The target was PhoU from Alphaproteobacteria, an accessory protein of the phosphate-specific transport system. The site was a helical surface where aromatic and aliphatic side chains lay among several charged ones, and the binder was an 88-residue minibinder.

Target sequence: MEKHIVTTYDNDLESLKNNLLEMCVLVEKQLFMSVEILKISNEEKIKKILATENQVNKLELKIREMATNTLSKRQPLADDLRQIIISIKISSIIERIGDHSANIAKRVSQADITPRDYTTDSIFRLGQSVRNIVSLAVNAYSSENEELASSIPVEDKQIDLLYETCFREHIVLMMESYKTIGYLTQMIFISKELERIGDLTKSISKEVLYSLKGKLMKY

Starting binder sequence: MSKREARRALREVIERFERDNPDDDNPKVQAAIAKGKAFLGRDDNDEAIIMEIMILAGNTVSRDADKMTADRRELLAGMIRALARVYQ

In silico complex, binder last:
């Protein structure tokens, strides 16, 4: 019998997942805005990105409390236990993605130099690709999709290539003008924040795969 | 370029500048050199230290480039490029 014995228990598990998905929506919006300000800096968006960090932190704490309460009040079966455990782990990873997005906004607020179109375009393309892989990773979690989760490491290899290209382009630009080196230095730091977000999506995919393949030690 | 090669490039940039400019006393340039040497004395690639040096050197050259000798500009730009490759 795979069904839960108590209806309120089923609601607790569904509420846990829904709160994690709400957290994912907030962080995806935070990341979207952090990429948009790379093209056109906007103080209101920067303030919103930084304010969203508080909402994300509150949801992470709420999810941890909900998971703890569910564990303390119930005796979850193996599949449900794995789902509760990965909800805690994935919420921590999502919070880290939000933290990197906030770091991007902080660096944009510190950069006073007018961006060059060429430089902005390469970072913007990297940012859009990172947004896409985050969306794919969240979808792999929400839909419990093994194939999609398995594809994330391959997709992240494309992020790594975009990052390497962006890095080389910025080093070349540093050789061309001393006045732009301060700006280009901040762009290097921002591109690394984006690459780190890409790495975190692989961590999400590993947790999803763990929960779907929880019987790794079979006799 | 390996991180070891990048650290060697940083050392070479600093050594070349000091060889050619033994009496340089610009406070910002000397601060960048001192921090670069302290970093090279470490066995690790502490990211916060790398970022601090890159920011100091980058702000210095971007703000004062027109008031600097070519040697000072090349030092600070060379340090940033080498440190960026360690950071990468």
């Amino acid at each position: 019998m795979e069904k839960h014995i108590v209806t309120t228990y089923d609601n607790d598990l569904e509420s846990l997942k829904n709160n994690l998905l709400e957290m994912c929506v907030l962080v995806e919006k935070q990341l979207f805005m952090s990429v948009e300000i790379l093209k056109i800096s906007n103080e209101e968006k920067i303030k919103k990105i930084l304010a969203t960090e508080n909402q994300v932190n509150k949801l992470e704490l709420k999810i941890r409390e909900m998971a703890t309460n569910t564990l303390s009040k119930r005796q979850p079966l193996a599949d449900d236990l794995r789902q509760i455990i990965i909800s805690i782990k994935i919420s921590s990873i999502i919070e880290r993605i939000g933290d990197h997005s906030a770091n991007i906004a902080k660096r944009v607020s510190q950069a006073d130099i007018t961006p060059r179109d060429y430089t902005t375009d390469s970072i913007f393309r990297l940012g859009q690709s990172v947004r896409n892989i985050v969306s794919l990773a969240v979808n792999a979690y929400s839909s419990e999709n093994e194939e999609l989760a398995s594809s994330i490491p391959v997709e992240d290899k494309q992020i790594d290539l975009l990052y390497e290209t962006c890095f080389r382009e910025h080093i070349v630009l540093m050789m061309e003008s001393y006045k732009t080196i301060g700006y280009l230095t901040q762009m290097i730091f921002i591109s690394k924040e984006l690459e780190r977000i890409g790495d975190l999506t692989k961590s999400i995919s590993k947790e999803v795969l763990y929960s779907l393949k929880g019987k790794l030690m079979k006799y | 370029m390996s991180k070891r090669e990048a650290r060697r490039a940083l050392r070479e940039v600093i050594e070349r500048f000091e060889r050619d400019n033994p009496d340089d006393d610009n406070p910002k340039v000397q601060a960048a050199i001192a921090k670069g040497k302290a970093f090279l004395g470490r066995d690790d690639n502490d990211e916060a230290i790398i970022m601090e040096i890159m920011i100091l050197a980058g702000n210095t050259v971007s703000r004062d480039a027109d008031k600097m000798t070519a040697d000072r500009r090349e030092l600070l730009a060379g340090m940033i490029r080498a440190l960026a490759r360690v950071y990468q």

Every structure and binding effect described here was computed, and nothing was measured.

The binder met PhoU mainly through helices 3 and 4. Helix 3 ran from target R196 past F189 toward Y178 and K179, and helix 4 returned from Y178 across M174 and F167 to K192. Each candidate was compared with the template, meaning the best design up to that point, which at first was the starting sequence.

## Candidate 1: M54->V

M54->V, in binder helix 3, was predicted to bind far worse. The methionine had rested against target T185 and F189, whereas the valine variant could not be placed on PhoU with confidence. Valine is shorter and branches at the beta carbon, so it may have both fallen short of that surface and suited the helix less well.

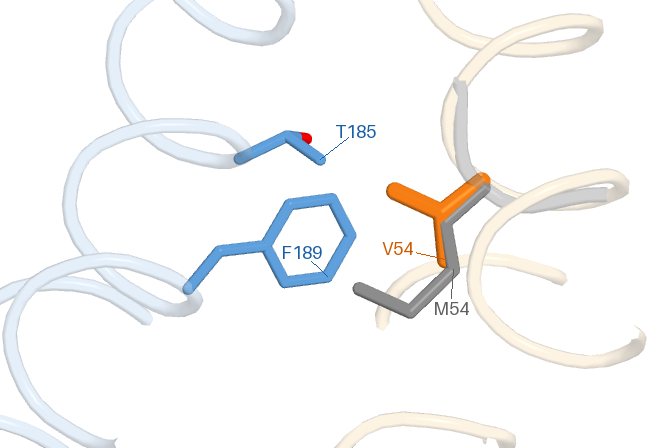
M54->V laid onto the template's pose near target T185 and F189, with the old side chain in gray, the new one in orange and target residues in blue. The close-ups each come from a single predicted structure, whose polar contacts are dashed; the description keeps to bonds found in a majority of the models.

## Candidate 2: E74->T

With E74->T in helix 4, predicted binding was also much worse. The binder's glutamate had only grazed target Y178, yet threonine left the complex without a reliable model. So marginal a contact did not explain so large a loss.

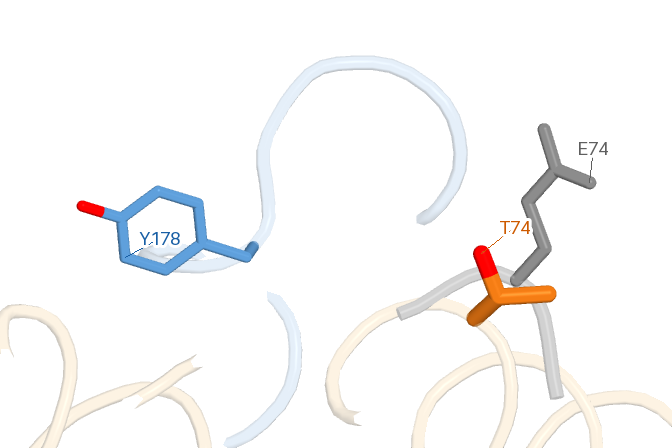
The binder's E74->T substitution beside target Y178.

## Candidate 3: E74->Q

Glutamine at the same position, E74->Q, was predicted to bind far worse than the template. No dependable arrangement of the two proteins emerged, although glutamine keeps nearly the shape of glutamate while dropping its charge. The light touch on target Y178 again offered no explanation, and E74 stayed.

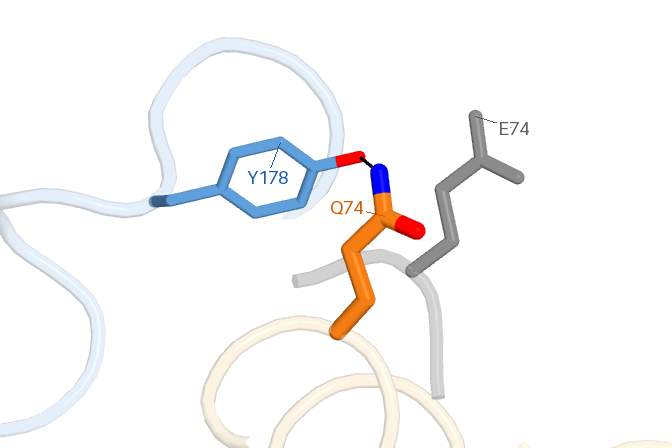
E74->Q on the binder, shown with target Y178.

## Candidate 4: Q88->W

Substituting the binder's last residue, Q88->W, made predicted binding much worse. The glutamine had lain against target Y163 and F167 while its backbone hydrogen-bonded to K192. Tryptophan might seem a natural partner for two aromatic residues, but the variant had no trustworthy bound structure. Its large, rigid ring system may have been hard to fit where a slender, flexible chain had been.

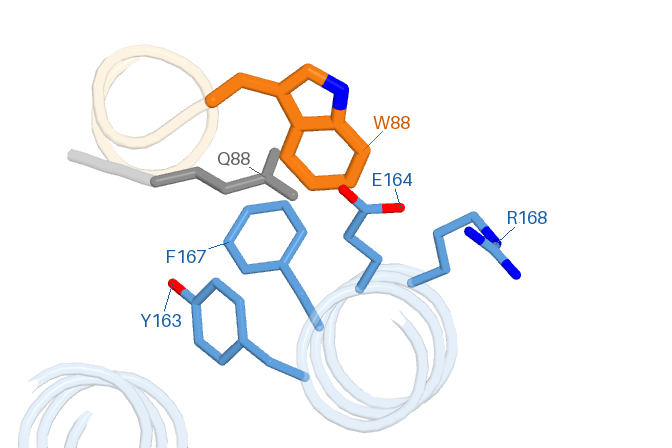
Q88->W superimposed on the template's pose, with target Y163, E164, F167 and R168.

## Candidate 5: M54->Q

The M54->Q candidate was predicted to bind far worse. In place of methionine's packing on target T185 and F189, there was no convincing docked arrangement. Glutamine has about the reach of methionine but ends in a polar amide, a poorer match for a phenyl ring. Taken with the valine result, this suggested that the position needed both length and nonpolar character.

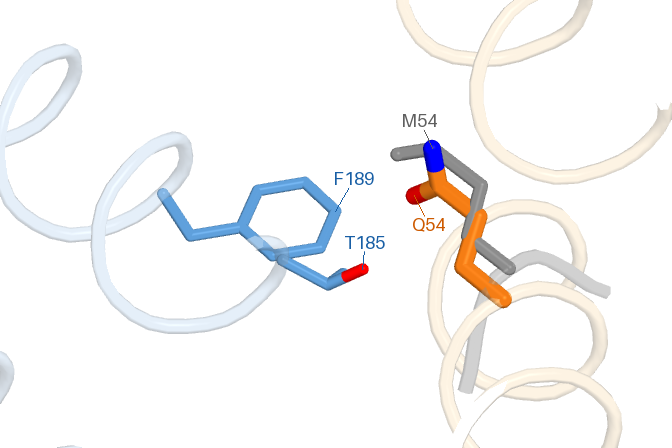
M54->Q in the binder, next to target T185 and F189.

## Candidate 6: A84->D

A84->D, in helix 4, led to far worse predicted binding. The alanine's methyl group had sat against target F167, and with aspartate the binder's placement became uncertain. A likely reason was that a carboxylate pressed against a hydrophobic surface must shed water with little in return. The added bulk could also have mattered, and this substitution did not separate size from charge.

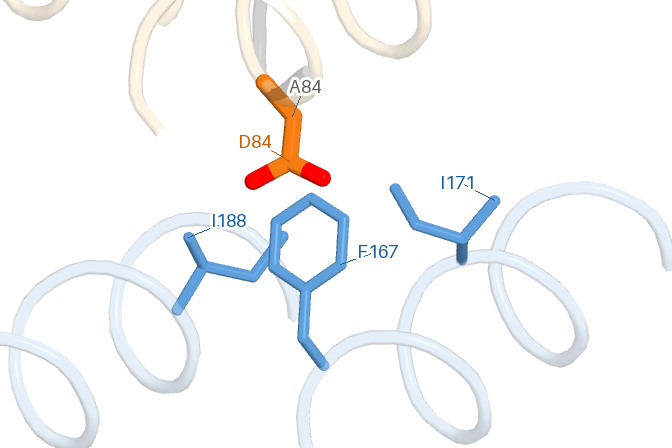
A84->D overlaid on the template's pose among target F167, I171 and I188.

## Candidate 7: M51->K

The binder carrying M51->K in helix 3 was predicted to bind worse. Lysine still leaned on target F189, as methionine had, but brought a positive charge close to target R107. Farther along the helix, binder V61 lost its contact with target I181, and binder S62 lost its hydrogen bonds to the backbone of Y178 and K179. Repulsion from the arginine may have nudged the helix enough to loosen its far end.

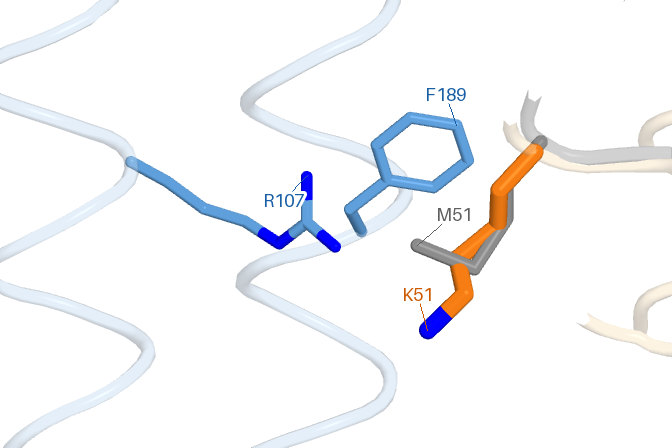
M51->K with the target's R107 and F189.

## Candidate 8: R85->Y

R85->Y, near the end of helix 4, was predicted to bind better. Both side chains lay against target F167, so the partner stayed the same while the chemistry changed. Tyrosine plausibly offered the phenylalanine a better packing surface, with less flexibility to lose and no charge to hold beside a nonpolar patch. This candidate became the template, and Y85 was carried forward.

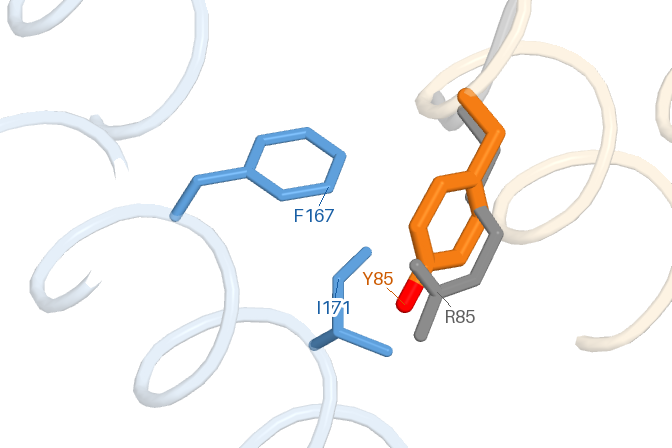
R85->Y on the binder, alongside target F167 and I171.

## Candidate 9: Y87->V

On the new template, Y87->V was predicted to bind much worse. This helix 4 tyrosine had spanned target I188, F189 and K192, whereas valine only brushed K192. The simplest reading was that the small side chain could not reach across the patch, leaving uncovered the nonpolar surface that the ring had occupied.

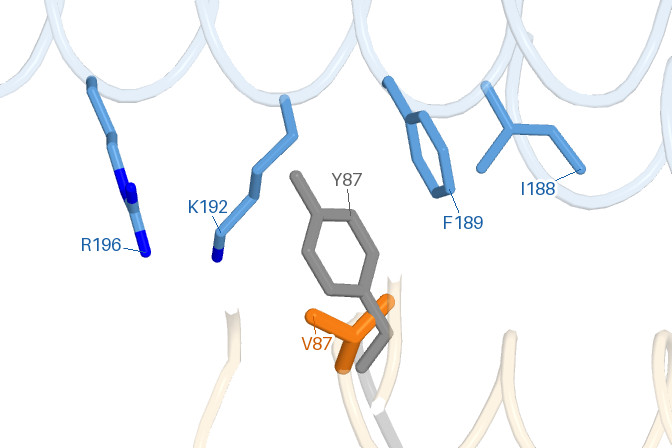
Y87->V facing target I188, F189, K192 and R196.

## Candidate 10: I80->V

Predicted binding was better with I80->V in helix 4. Valine, one carbon smaller, kept the isoleucine's contacts with target M174 and I181, and binder S62 gained packing against target K179. The trimmed side chain may have let the neighboring part of the binder settle closer, though that was only an inference. The template now carried both V80 and Y85.

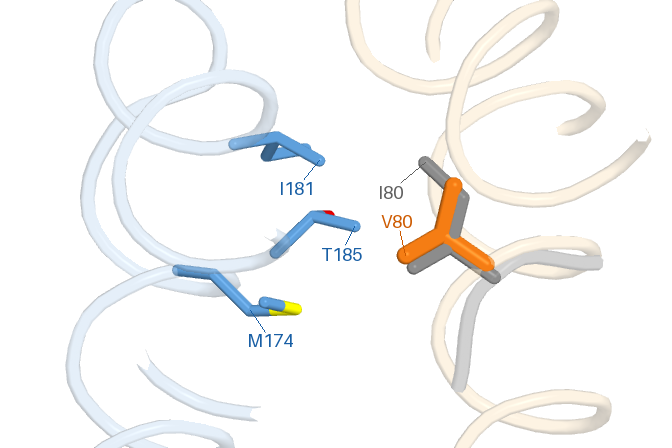
I80->V shown with target M174, I181 and T185.

## Candidate 11: G58->F

G58->F, in helix 3, was predicted to bind far worse. The glycine had made only glancing contact with target I181 and G182, and the phenylalanine variant yielded no credible complex. A glycine facing another glycine often marks a place where two backbones pass close together, so there was probably no room for a ring.

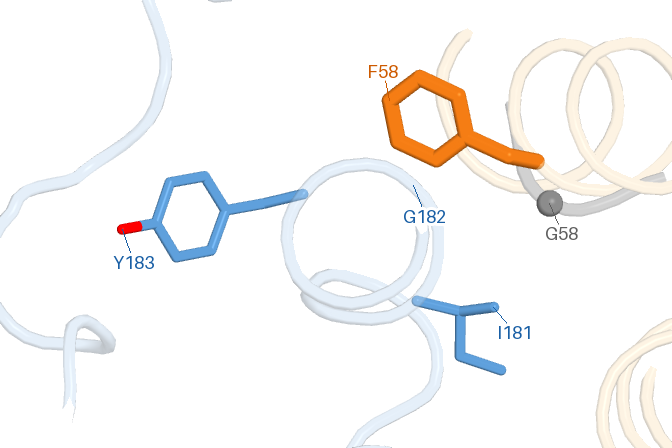
G58->F placed onto the template's pose near target I181, G182 and Y183.

## Candidate 12: Y87->F

Y87->F left predicted binding about the same. Phenylalanine covered target I188, F189 and K192 just as tyrosine had, and binder R81 picked up a contact with target M174. Set beside the valine result, this implied that the ring did the useful work and the hydroxyl was dispensable. The template kept its tyrosine.

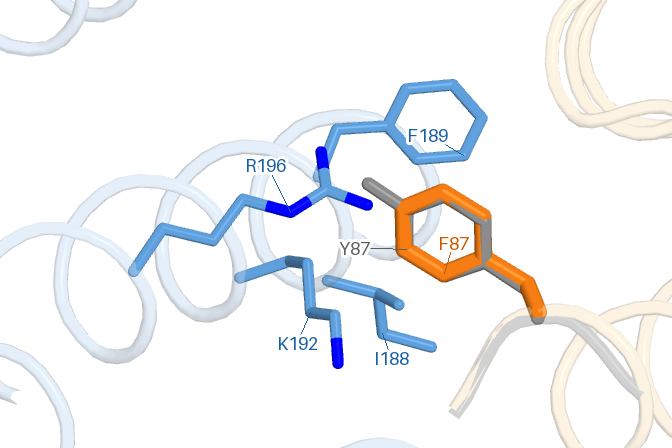
Y87->F amid target I188, F189, K192 and R196.

## Candidate 13: I55->S

With I55->S in helix 3, the binder was predicted to bind about as well as the template. Isoleucine had packed against target F189, while serine instead formed a hydrogen bond to target Q186. The new bond may have offset the lost packing, or binder M51, M54 and Y87 may already have covered F189 sufficiently. The substitution was not carried forward.

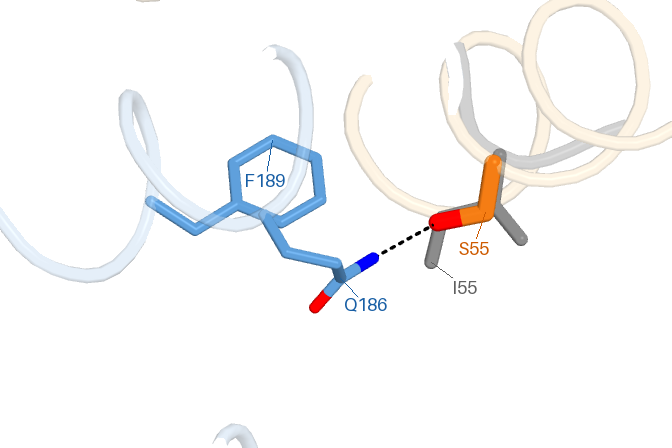
I55->S beside the target's Q186 and F189.

## Candidate 14: V61->I

V61->I made no appreciable difference to predicted binding. Either residue, sitting late in helix 3, nestled against target Y178 and I181. Both are hydrophobic and beta-branched, and the extra carbon apparently fitted without finding a new partner. Valine remained in the template.

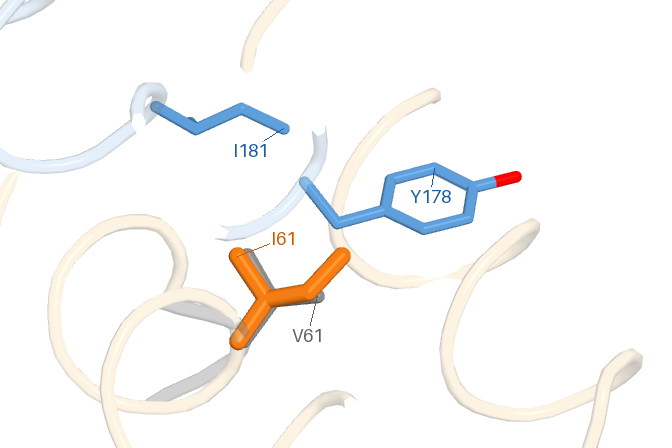
V61->I on the binder, with target Y178 and I181.

## Candidate 15: Q88->K

The Q88->K candidate was predicted to bind on a par with the template. Lysine preserved the packing on target Y163 and F167 and added a salt bridge to E164, but the backbone hydrogen bond to target K192 was gone. One polar interaction may simply have replaced another, and salt bridges at a mobile chain end are often worth little. Q88 was retained.

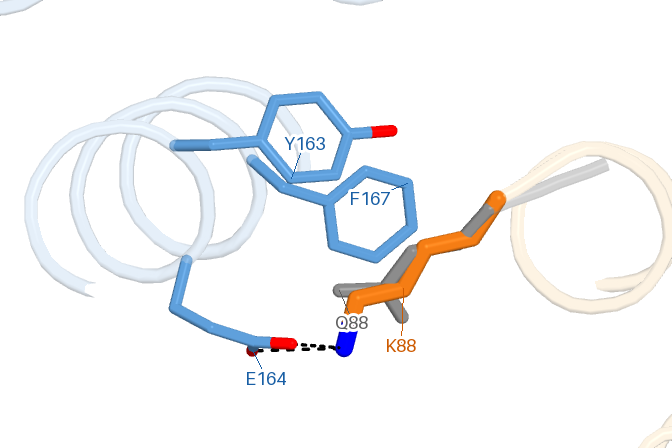
Q88->K near target Y163, E164 and F167.

## Candidate 16: E74->K

Reversing a charge with E74->K left predicted binding essentially unchanged. Lysine skimmed target Y178 as glutamate had, and it was not adopted. A negative charge was evidently unnecessary here, at least in this template. Threonine and glutamine had been tried before V80 and Y85 were present, so the background might have mattered, but the contacts did not account for the contrast.

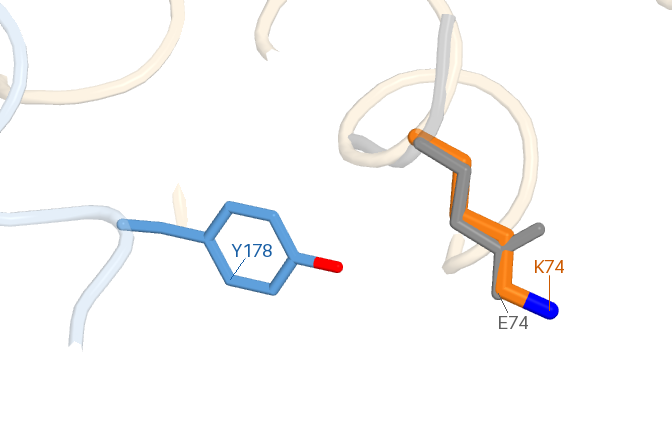
E74->K on the binder, next to target Y178.

## Candidate 17: M51->E

M51->E was predicted to bind about the same as the template, which kept its methionine. Glutamate maintained the contact with target F189 and formed a salt bridge with R107. Since lysine had fared worse than its own template, the nearby arginine seemed to tolerate a negative neighbor more readily than a positive one. The cost of partly burying a carboxylate may have cancelled any benefit from the bridge.

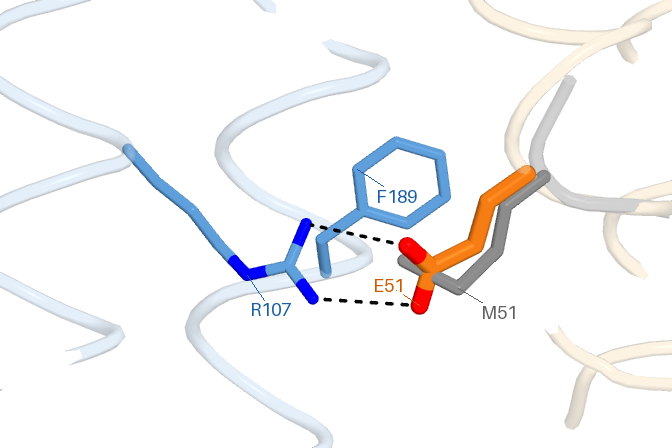
M51->E together with target R107 and F189.

## The resulting design and what PhoU wanted

The best design overall was candidate 10, which carried I80->V/R85->Y. It was predicted to bind far better than the starting sequence, and its interface was modelled with confidence.

Final binder sequence: MSKREARRALREVIERFERDNPDDDNPKVQAAIAKGKAFLGRDDNDEAIIMEIMILAGNTVSRDADKMTADRRELLAGMVRALAYVYQ

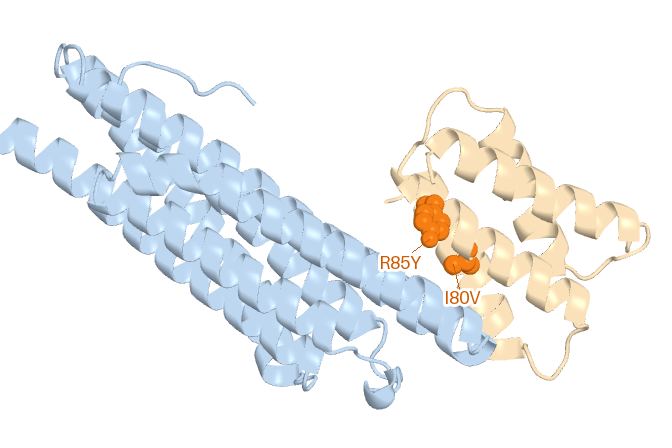
The whole final complex, with the target in pale blue, the binder in pale orange and the I80->V/R85->Y side chains as orange spheres.

The predictions favored a closely fitted nonpolar face built around target F189 and F167. Near F189, they called for a long hydrophobic side chain at binder position 54 and an aromatic ring at 87, either tyrosine or phenylalanine. Near F167, they favored a small, uncharged residue at binder position 84 and tyrosine over arginine at 85, where the ring also reached target I171 in the final model. Against target M174 and I181, valine was preferred to isoleucine at binder position 80.

Polar contacts framed that face. Binder E47 and D66 formed salt bridges with target R196 and K179, respectively, and binder S62 hydrogen-bonded to the target backbone at Y178, K179, I181 and G182. None of the three was substituted, so their individual worth went untested. The binder had some latitude elsewhere, accepting E51, S55, I61, K74 or K88, one at a time, with little predicted change.

The predictions argued against a bulky ring at binder position 58 or 88, aspartate at 84, and a positive charge at 51 beside target R107. They also disfavored shortening the side chain at 54 or 87, or making 54 polar. Threonine and glutamine at 74 were costly in the starting background, a reminder that a residue with little target contact was not necessarily safe to change.